Designing a minibinder for a Corynebacterium DUF6985 protein

A tyrosine sits on a loop among aspartates and glutamates, marking the site on our target, a DUF6985 domain-containing protein from Corynebacterium. All structures and binding effects here are computed, not measured.

The target sequence: MAEHIPGVGALTLDDYGEQITPKLSVPLLGKDVSFIVFDYDERHNDKIATCINNFRALPTDALNAATDAAFAYYRDFYAAVEDDEYTMEWMPKIAEPAQVWSHIQLGDDPMVEPGYDEDSPWHLILECECDWEEEHGLSIVFRNGAEITKVGPSDGLLEWGEGDRDASGDGLFRVPDYS

The starting binder, 94 residues long: RRRLPGARVRVLEPDRLAGVPVLQLVLEEGEEAFRATVEDLFLGRRYTVTAEMPPFKPPGEPLTPEEEAARTAAVLRHLRKRYRRELKKLRAAQ

In silico complex, binder last:
């Protein structure tokens, strides 16, 4: 029996074995996309629908809030590899924060997953590719599908660690505090 | 294919979709990172995915059973995202 989420639709299996929604309009992405629903539990139908429909309601310029963090991630990686001639051969040269978006390929299969506690909202994760970090790409995390709270390499976590140092000025990109 | 030095080995319960196991994972947890071998039971293939995931809690703080479950789920989702990404790259190269 197909599982159904009121306000979203029926879940089906995609070609990669994940549960997905029907294609839904997402103004931020400029197209209709299916959402991947990880660890589905019908007890969370309301949270899942809220997360998805909050994301679908975001204005087309909502990613502007992530610009400084994405650029800080680029600059941090650039600094870490600037002495490696093989890496620098293909490293993009990005001079201004706003230019970072021409080096990012937004994902077309946004993912939703539960928060770490039963009472936590679900989070939406937009997994992107970027031109400067092929191994980990770029992950943008939206608490409750609405608030960007984490921008950086895809590392499997919804939140930064408590000891991680703000590296973007807005808390959205952080690094381990080794200073 | 070499194990991480000092790694613990865990065989995780397979992911299931509609009651059908589709992925099976063998997790090698090192001191600061982990490596996963993903056996795709649906496609009949085996992949090795190396991934880094920061500690769920500061070192030296034991996880409660609830926190261990949350961490295990986060590890599995991270591996599923990495596997999906790698498979998309393989299909695009063909």

Each step mutates the parent, the best binder so far.

Does Arg77Tyr+Lys89Leu weaken or strengthen binding? On the binder's helix, Arg77 lies against target Phe38 and Pro114 and forms salt bridges with Asp39 and Glu113, while Lys89 grazes target Glu134. Predicted binding weakens sharply, and no reliable pose emerges. Losing the arginine's charge pairs is the likelier cause, though neither mutation is tested alone.

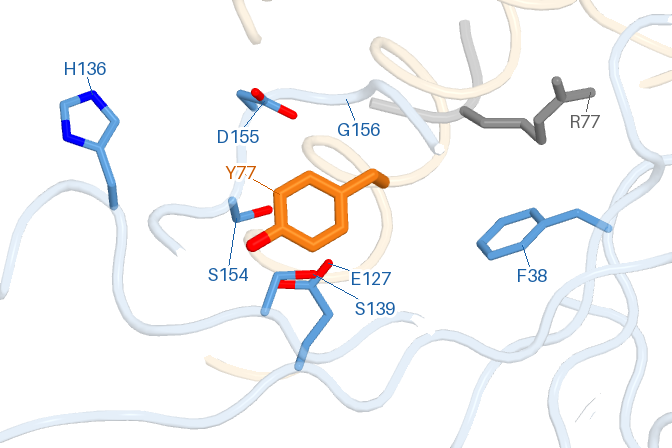
Arg77Tyr overlaid on the parent's pose, with the old side chain gray, the new one orange and target residues, including Phe38, Glu127 and Asp155, blue. Dashes in these pictures mark polar contacts in a single prediction; a bond that most other predictions lack is treated as absent in the text.

Is Pro54Arg+Phe56Ile worth making? In a binder loop, Pro54 touches target Asp155 and Leu157, and Phe56 touches target Tyr116 and Leu157. Not for binding: little change is expected, so the parent stays. In a shifted pose, Arg54 keeps Leu157 and pairs with target Asp164, while Ile56 keeps only Tyr116. The new salt bridge may offset the lost packing.

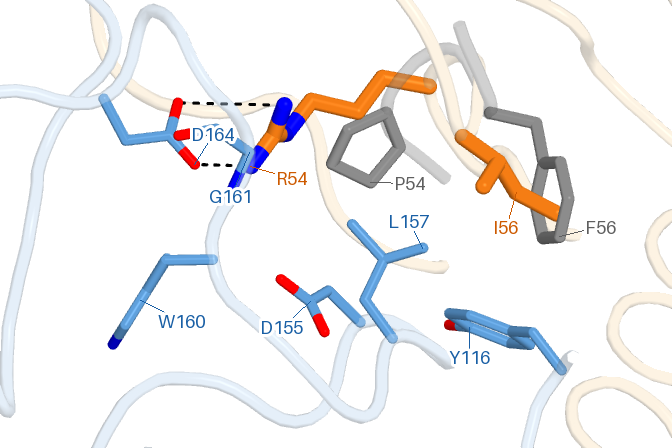
Pro54Arg+Phe56Ile with target Tyr116, Leu157 and Asp164.

Where does Ala70Leu+Glu86Lys belong: stronger binder, weaker binder or no change? Both are helix positions, with Ala70 brushing target Tyr116 and Glu86 making no lasting contact. Stronger, by prediction, and this becomes the parent. The new side chains add no contacts themselves, but binder Arg82 gains a hydrogen bond to the backbone of target Glu135, and Lys89 pairs with target Glu129. Trading a negative charge for a positive one plausibly suits this acidic surface, though Leu70 may contribute.

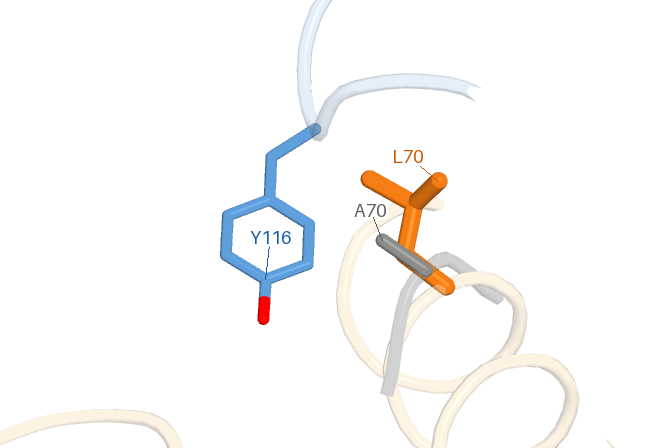
Ala70Leu with target Tyr116.

Does Ala73Leu+Lys89Pro help or harm? On the helix, Ala73 just reaches target Asp39, and Lys89 has its new salt bridge to target Glu129. It harms predicted binding badly, leaving no trustworthy pose. Proline removes the charge and may distort the helix, while leucine may crowd Asp39.

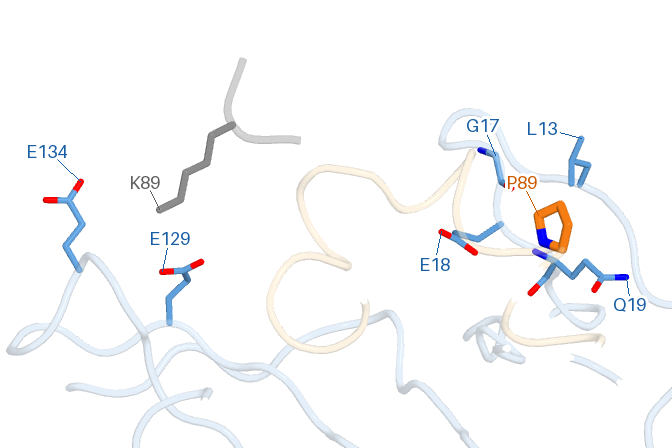
Lys89Pro overlaid on the parent's pose, with target Glu129 and Glu134.

Will Pro54Glu+Arg91Leu strengthen or weaken binding? Loop residue Pro54 meets target Asp155 and Leu157, and helix residue Arg91 rests on target Tyr16. Binding is predicted to weaken. Leu91 still touches Tyr16, but the pose moves and Glu54 hydrogen-bonds to target Tyr178. Binder His78 gains a bond to the backbone of target Gly156, while Met53 loses that glycine and Phe56 loses target Tyr116. Both mutations make the binder more negative, which probably suits this site poorly.

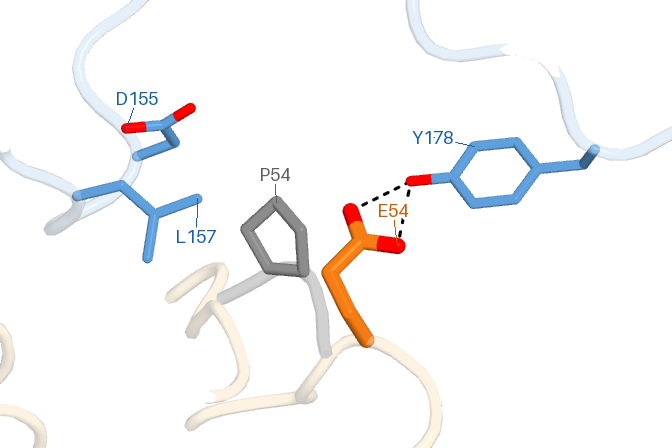
Pro54Glu with target Asp155, Leu157 and Tyr178.

Is there anything to gain from Phe34Trp+Leu63Phe? Neither Phe34, on the binder's third strand, nor Leu63, in a loop, keeps contact with the target. Probably, yes: better binding is predicted, and both mutations carry forward. The new rings also stay off the interface, although binder Arg91 adds a hydrogen bond to target Tyr16. They may adjust the binder's own packing, but direct contacts do not explain the gain.

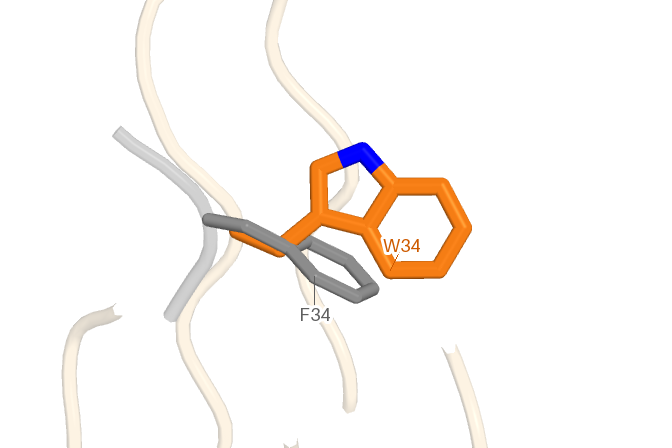
Phe34Trp in the binder, with no target residue close enough to draw.

Would you sort Met53Tyr+Pro54Phe as stronger, weaker or unchanged? Met53, on the binder's fourth strand, lies against target Gly156 and Leu157, and Pro54 shares that leucine. Much weaker, according to the prediction. The binder shifts, leaving Tyr53 scarcely touching Leu157 and Phe54 against target Tyr116, while His78 bonds to the backbone of target Gly156. Two aromatic rings may be too bulky for the original fit.

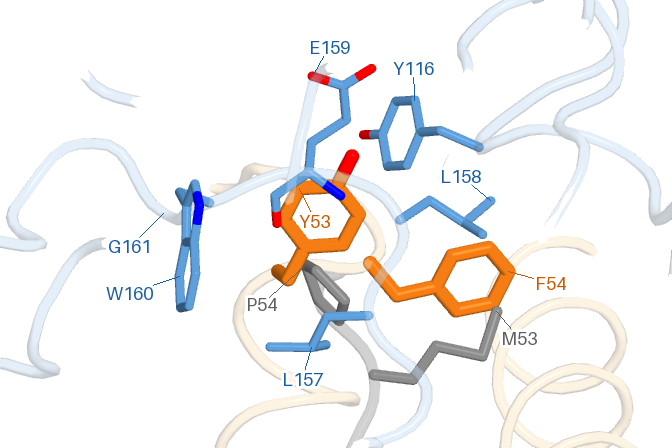
Met53Tyr+Pro54Phe with the parent overlaid on the new pose, beside target Tyr116 and Leu157.

Put plainly, is Met53Val+Lys86Phe helpful or harmful? Met53 covers target Gly156 and Leu157, whereas helix residue Lys86 has no regular partner. Harmful, as modelled binding falls. Val53 only skims target Asp155 and Leu157, and Phe86 finds no partner, though His78 again bonds to the target's Gly156 backbone. Valine may lack methionine's reach, and the lost positive charge may also matter.

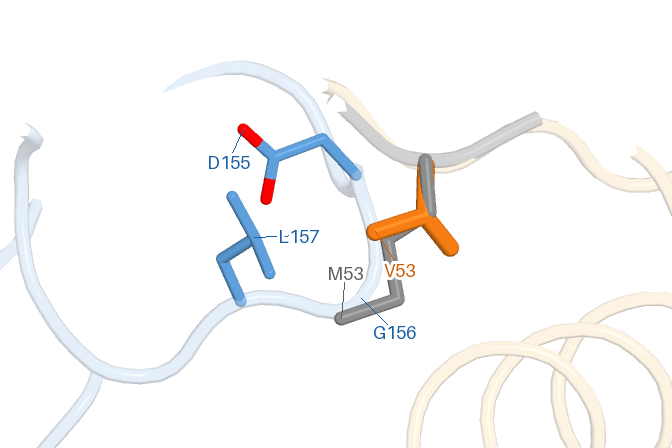
Met53Val with target Asp155, Gly156 and Leu157.

Does Arg77Met+Leu87Tyr loosen or tighten binding? On the helix, Arg77 bridges target Asp39 and Glu113, and Leu87 leans on target Tyr16. Predicted binding loosens greatly, and the binder cannot be placed with confidence. Methionine can mimic arginine's greasy stem but not its charge, a likely problem here, although the larger Tyr87 could also interfere.

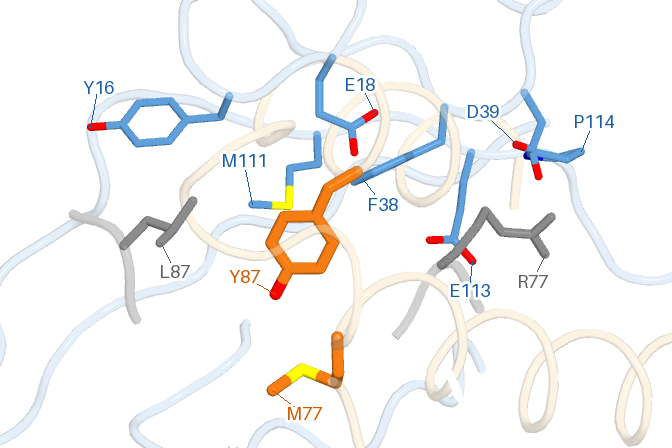
Arg77Met+Leu87Tyr overlaid on the parent's pose, with target Tyr16, Phe38, Asp39 and Glu113.

Would Lys88Leu+Arg91Trp pay off? Both helix residues lie against target Tyr16, with Arg91 hydrogen-bonding to it and Lys88 also pairing with target Asp108 and Asp109. Probably not: binding is predicted to fall steeply, with no dependable pose. Hydrophobic side chains could suit a tyrosine ring, but they presumably cannot replace the polar interactions around it.

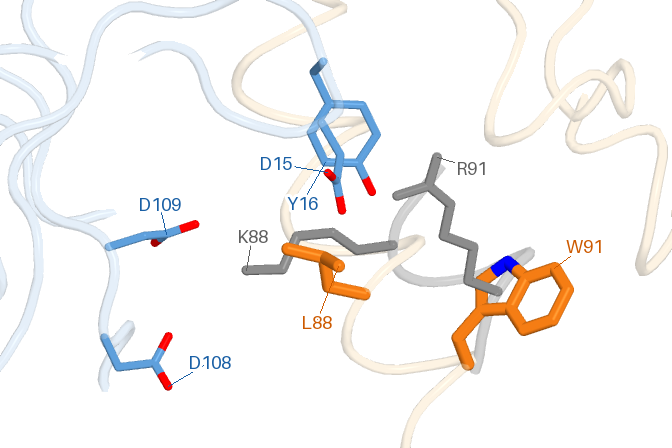
Lys88Leu+Arg91Trp with target Asp15, Tyr16, Asp108 and Asp109.

Is the binder stronger, weaker or the same with Arg84Glu+Arg85Lys? From the helix, Arg84 pairs with target Asp14 and Asp109 and touches Tyr16 and Ile36. Its neighbour Arg85 pairs with target Glu129 and bonds to the backbone of Glu134 and Glu135. Far weaker is the prediction, and the pose is uncertain. Glu84 is likely repelled by the aspartates, and Lys85, though still positive, may not reproduce arginine's hydrogen bonds.

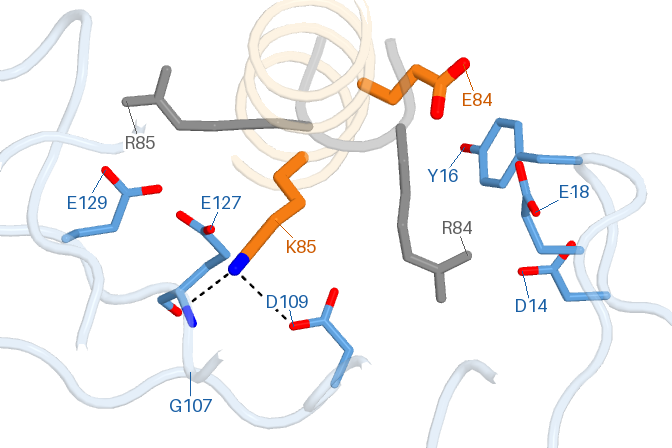
Arg84Glu+Arg85Lys with target Asp14, Tyr16, Asp109 and Glu129.

Does Arg77Gln+Arg85Phe aid or hurt binding? These helix arginines hold target acids, Asp39 and Glu113 for the first and Glu129 for the second. It hurts computed binding severely, and no convincing complex forms. Neither replacement can make a salt bridge, which suggests that polarity and bulk are poor substitutes for this pair of charges.

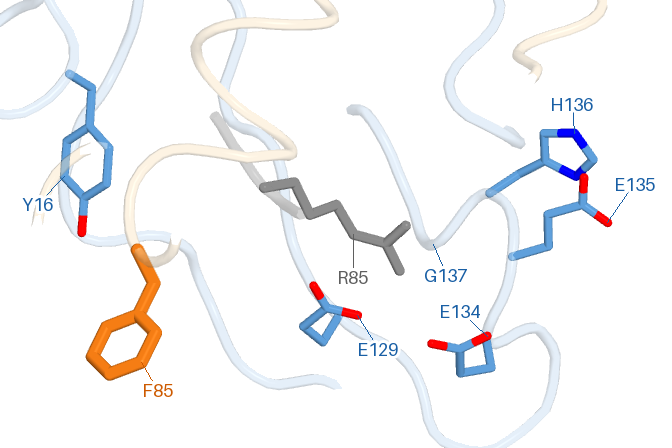
Arg85Phe overlaid on the parent's pose, with target Glu129, Glu134 and Glu135.

Does binding rise or fall with Trp34Phe+Arg71Phe? Neither strand residue Trp34 nor helix residue Arg71 consistently touches the target. It is predicted to fall. The pose shifts, yet neither phenylalanine joins the interface, so the contacts leave the cause unclear.

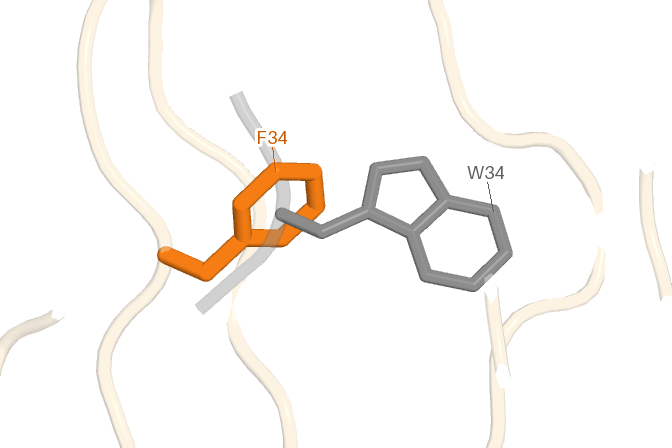
Trp34Phe with the parent overlaid on the new pose and no target residue nearby.

Is Asp40Phe+Arg71Gln worthwhile? Asp40, on the third strand, has no stable target partner, and neither does Arg71 on the helix. Probably so: a gain is predicted, and this becomes the parent. Both positions remain off the interface. Elsewhere, binder Arg16 hydrogen-bonds to target Gln19, His78 bonds to the backbone of target Asp155, and Arg91 trades its bond with target Tyr16 for one to the Asp15 backbone. Met53 loses target Gly156. Net charge is unchanged, so a subtle adjustment of the fit may be responsible.

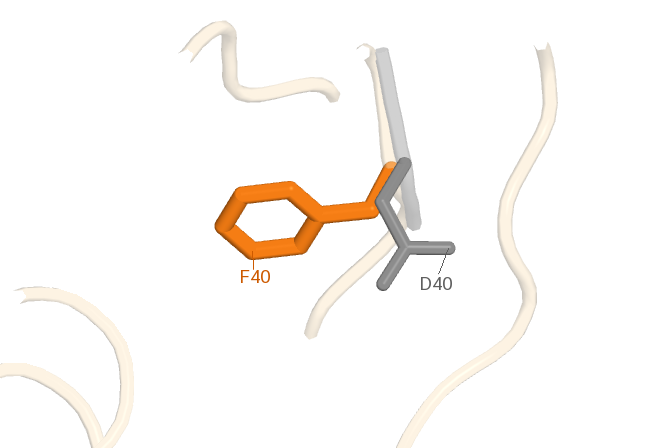
Asp40Phe in the binder, with no target residue close enough to draw.

Which describes Arg77Leu+Arg80Glu: stronger, weaker or no different? Both helix arginines touch target Phe38 and pair with Asp39, while Arg77 also holds target Glu113 and Arg80 holds target Glu18. Much weaker binding is expected, with no credible pose. The step removes those salt bridges and probably sets a glutamate against acids.

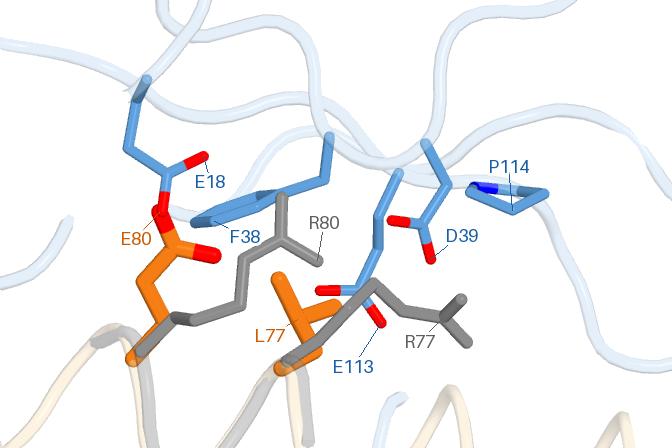
Arg77Leu+Arg80Glu overlaid on the parent's pose, with target Glu18, Phe38, Asp39 and Glu113.

Does Trp34Phe+Tyr83Leu help or harm? Trp34 sits off the interface, and helix residue Tyr83 lightly brushes target Tyr16. Neither, really: predicted binding holds about steady, and the parent stays. Neither new side chain engages the target. Binder Ala18 meets target Tyr16, Arg91 regains its bond to that tyrosine, and Met53 regains target Gly156. Meanwhile binder Arg16, His78 and Lys88 lose their polar links to target Gln19, Asp155 and Asp108, respectively. These changes may cancel, and the result suggests that Trp34 is not essential.

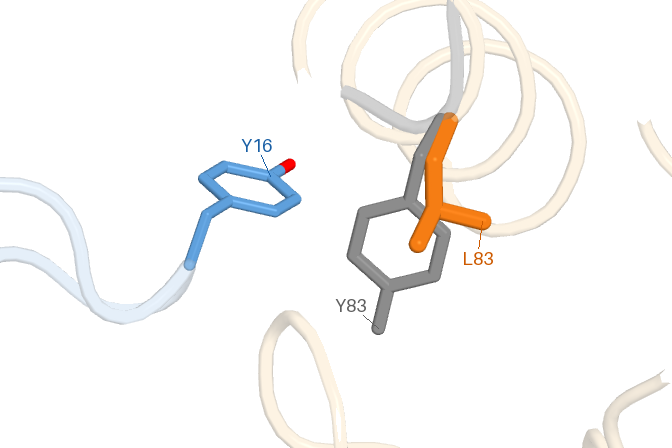
Tyr83Leu with target Tyr16.

The best design overall carries Phe34Trp+Asp40Phe+Leu63Phe+Ala70Leu+Arg71Gln+Glu86Lys. It has a confidently modelled interface and is predicted to bind far better than the start.

Its sequence: RRRLPGARVRVLEPDRLAGVPVLQLVLEEGEEAWRATVEFLFLGRRYTVTAEMPPFKPPGEPFTPEEEALQTAAVLRHLRKRYRRKLKKLRAAQ

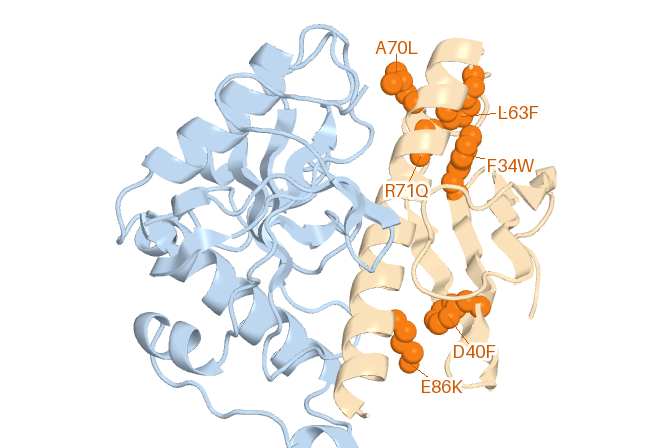
The final complex, with the target pale blue, the binder pale orange and side chains that differ from the start as orange spheres.

What does this target want? The predictions favor a helix of long, positive side chains whose tips reach acids and whose stems cover hydrophobic residues. Binder Arg77, Arg80 and Lys81 surround target Phe38 and between them pair with Glu18, Asp39 and Glu113. Binder Arg84, Leu87, Lys88 and Arg91 gather around target Tyr16, with salt bridges to Asp14, Asp108 and Asp109. Binder Arg82, Arg85 and Lys89 engage target Glu129 and the loop at Glu134 and Glu135. Beside the helix, the predictions favor a long, flexible Met53 against target Leu157, while Pro54 and Phe56 allow some variation.

They disfavor stripping charge from the helix's binding face, adding acids at the interface, placing proline in the helix, and putting aromatic rings at both 53 and 54. Every step that replaces Arg77 brings a large predicted loss, although mutations always come in pairs, so individual roles remain inferences. The predicted gains come from keeping the contact residues and changing positions that have little or no contact with the target.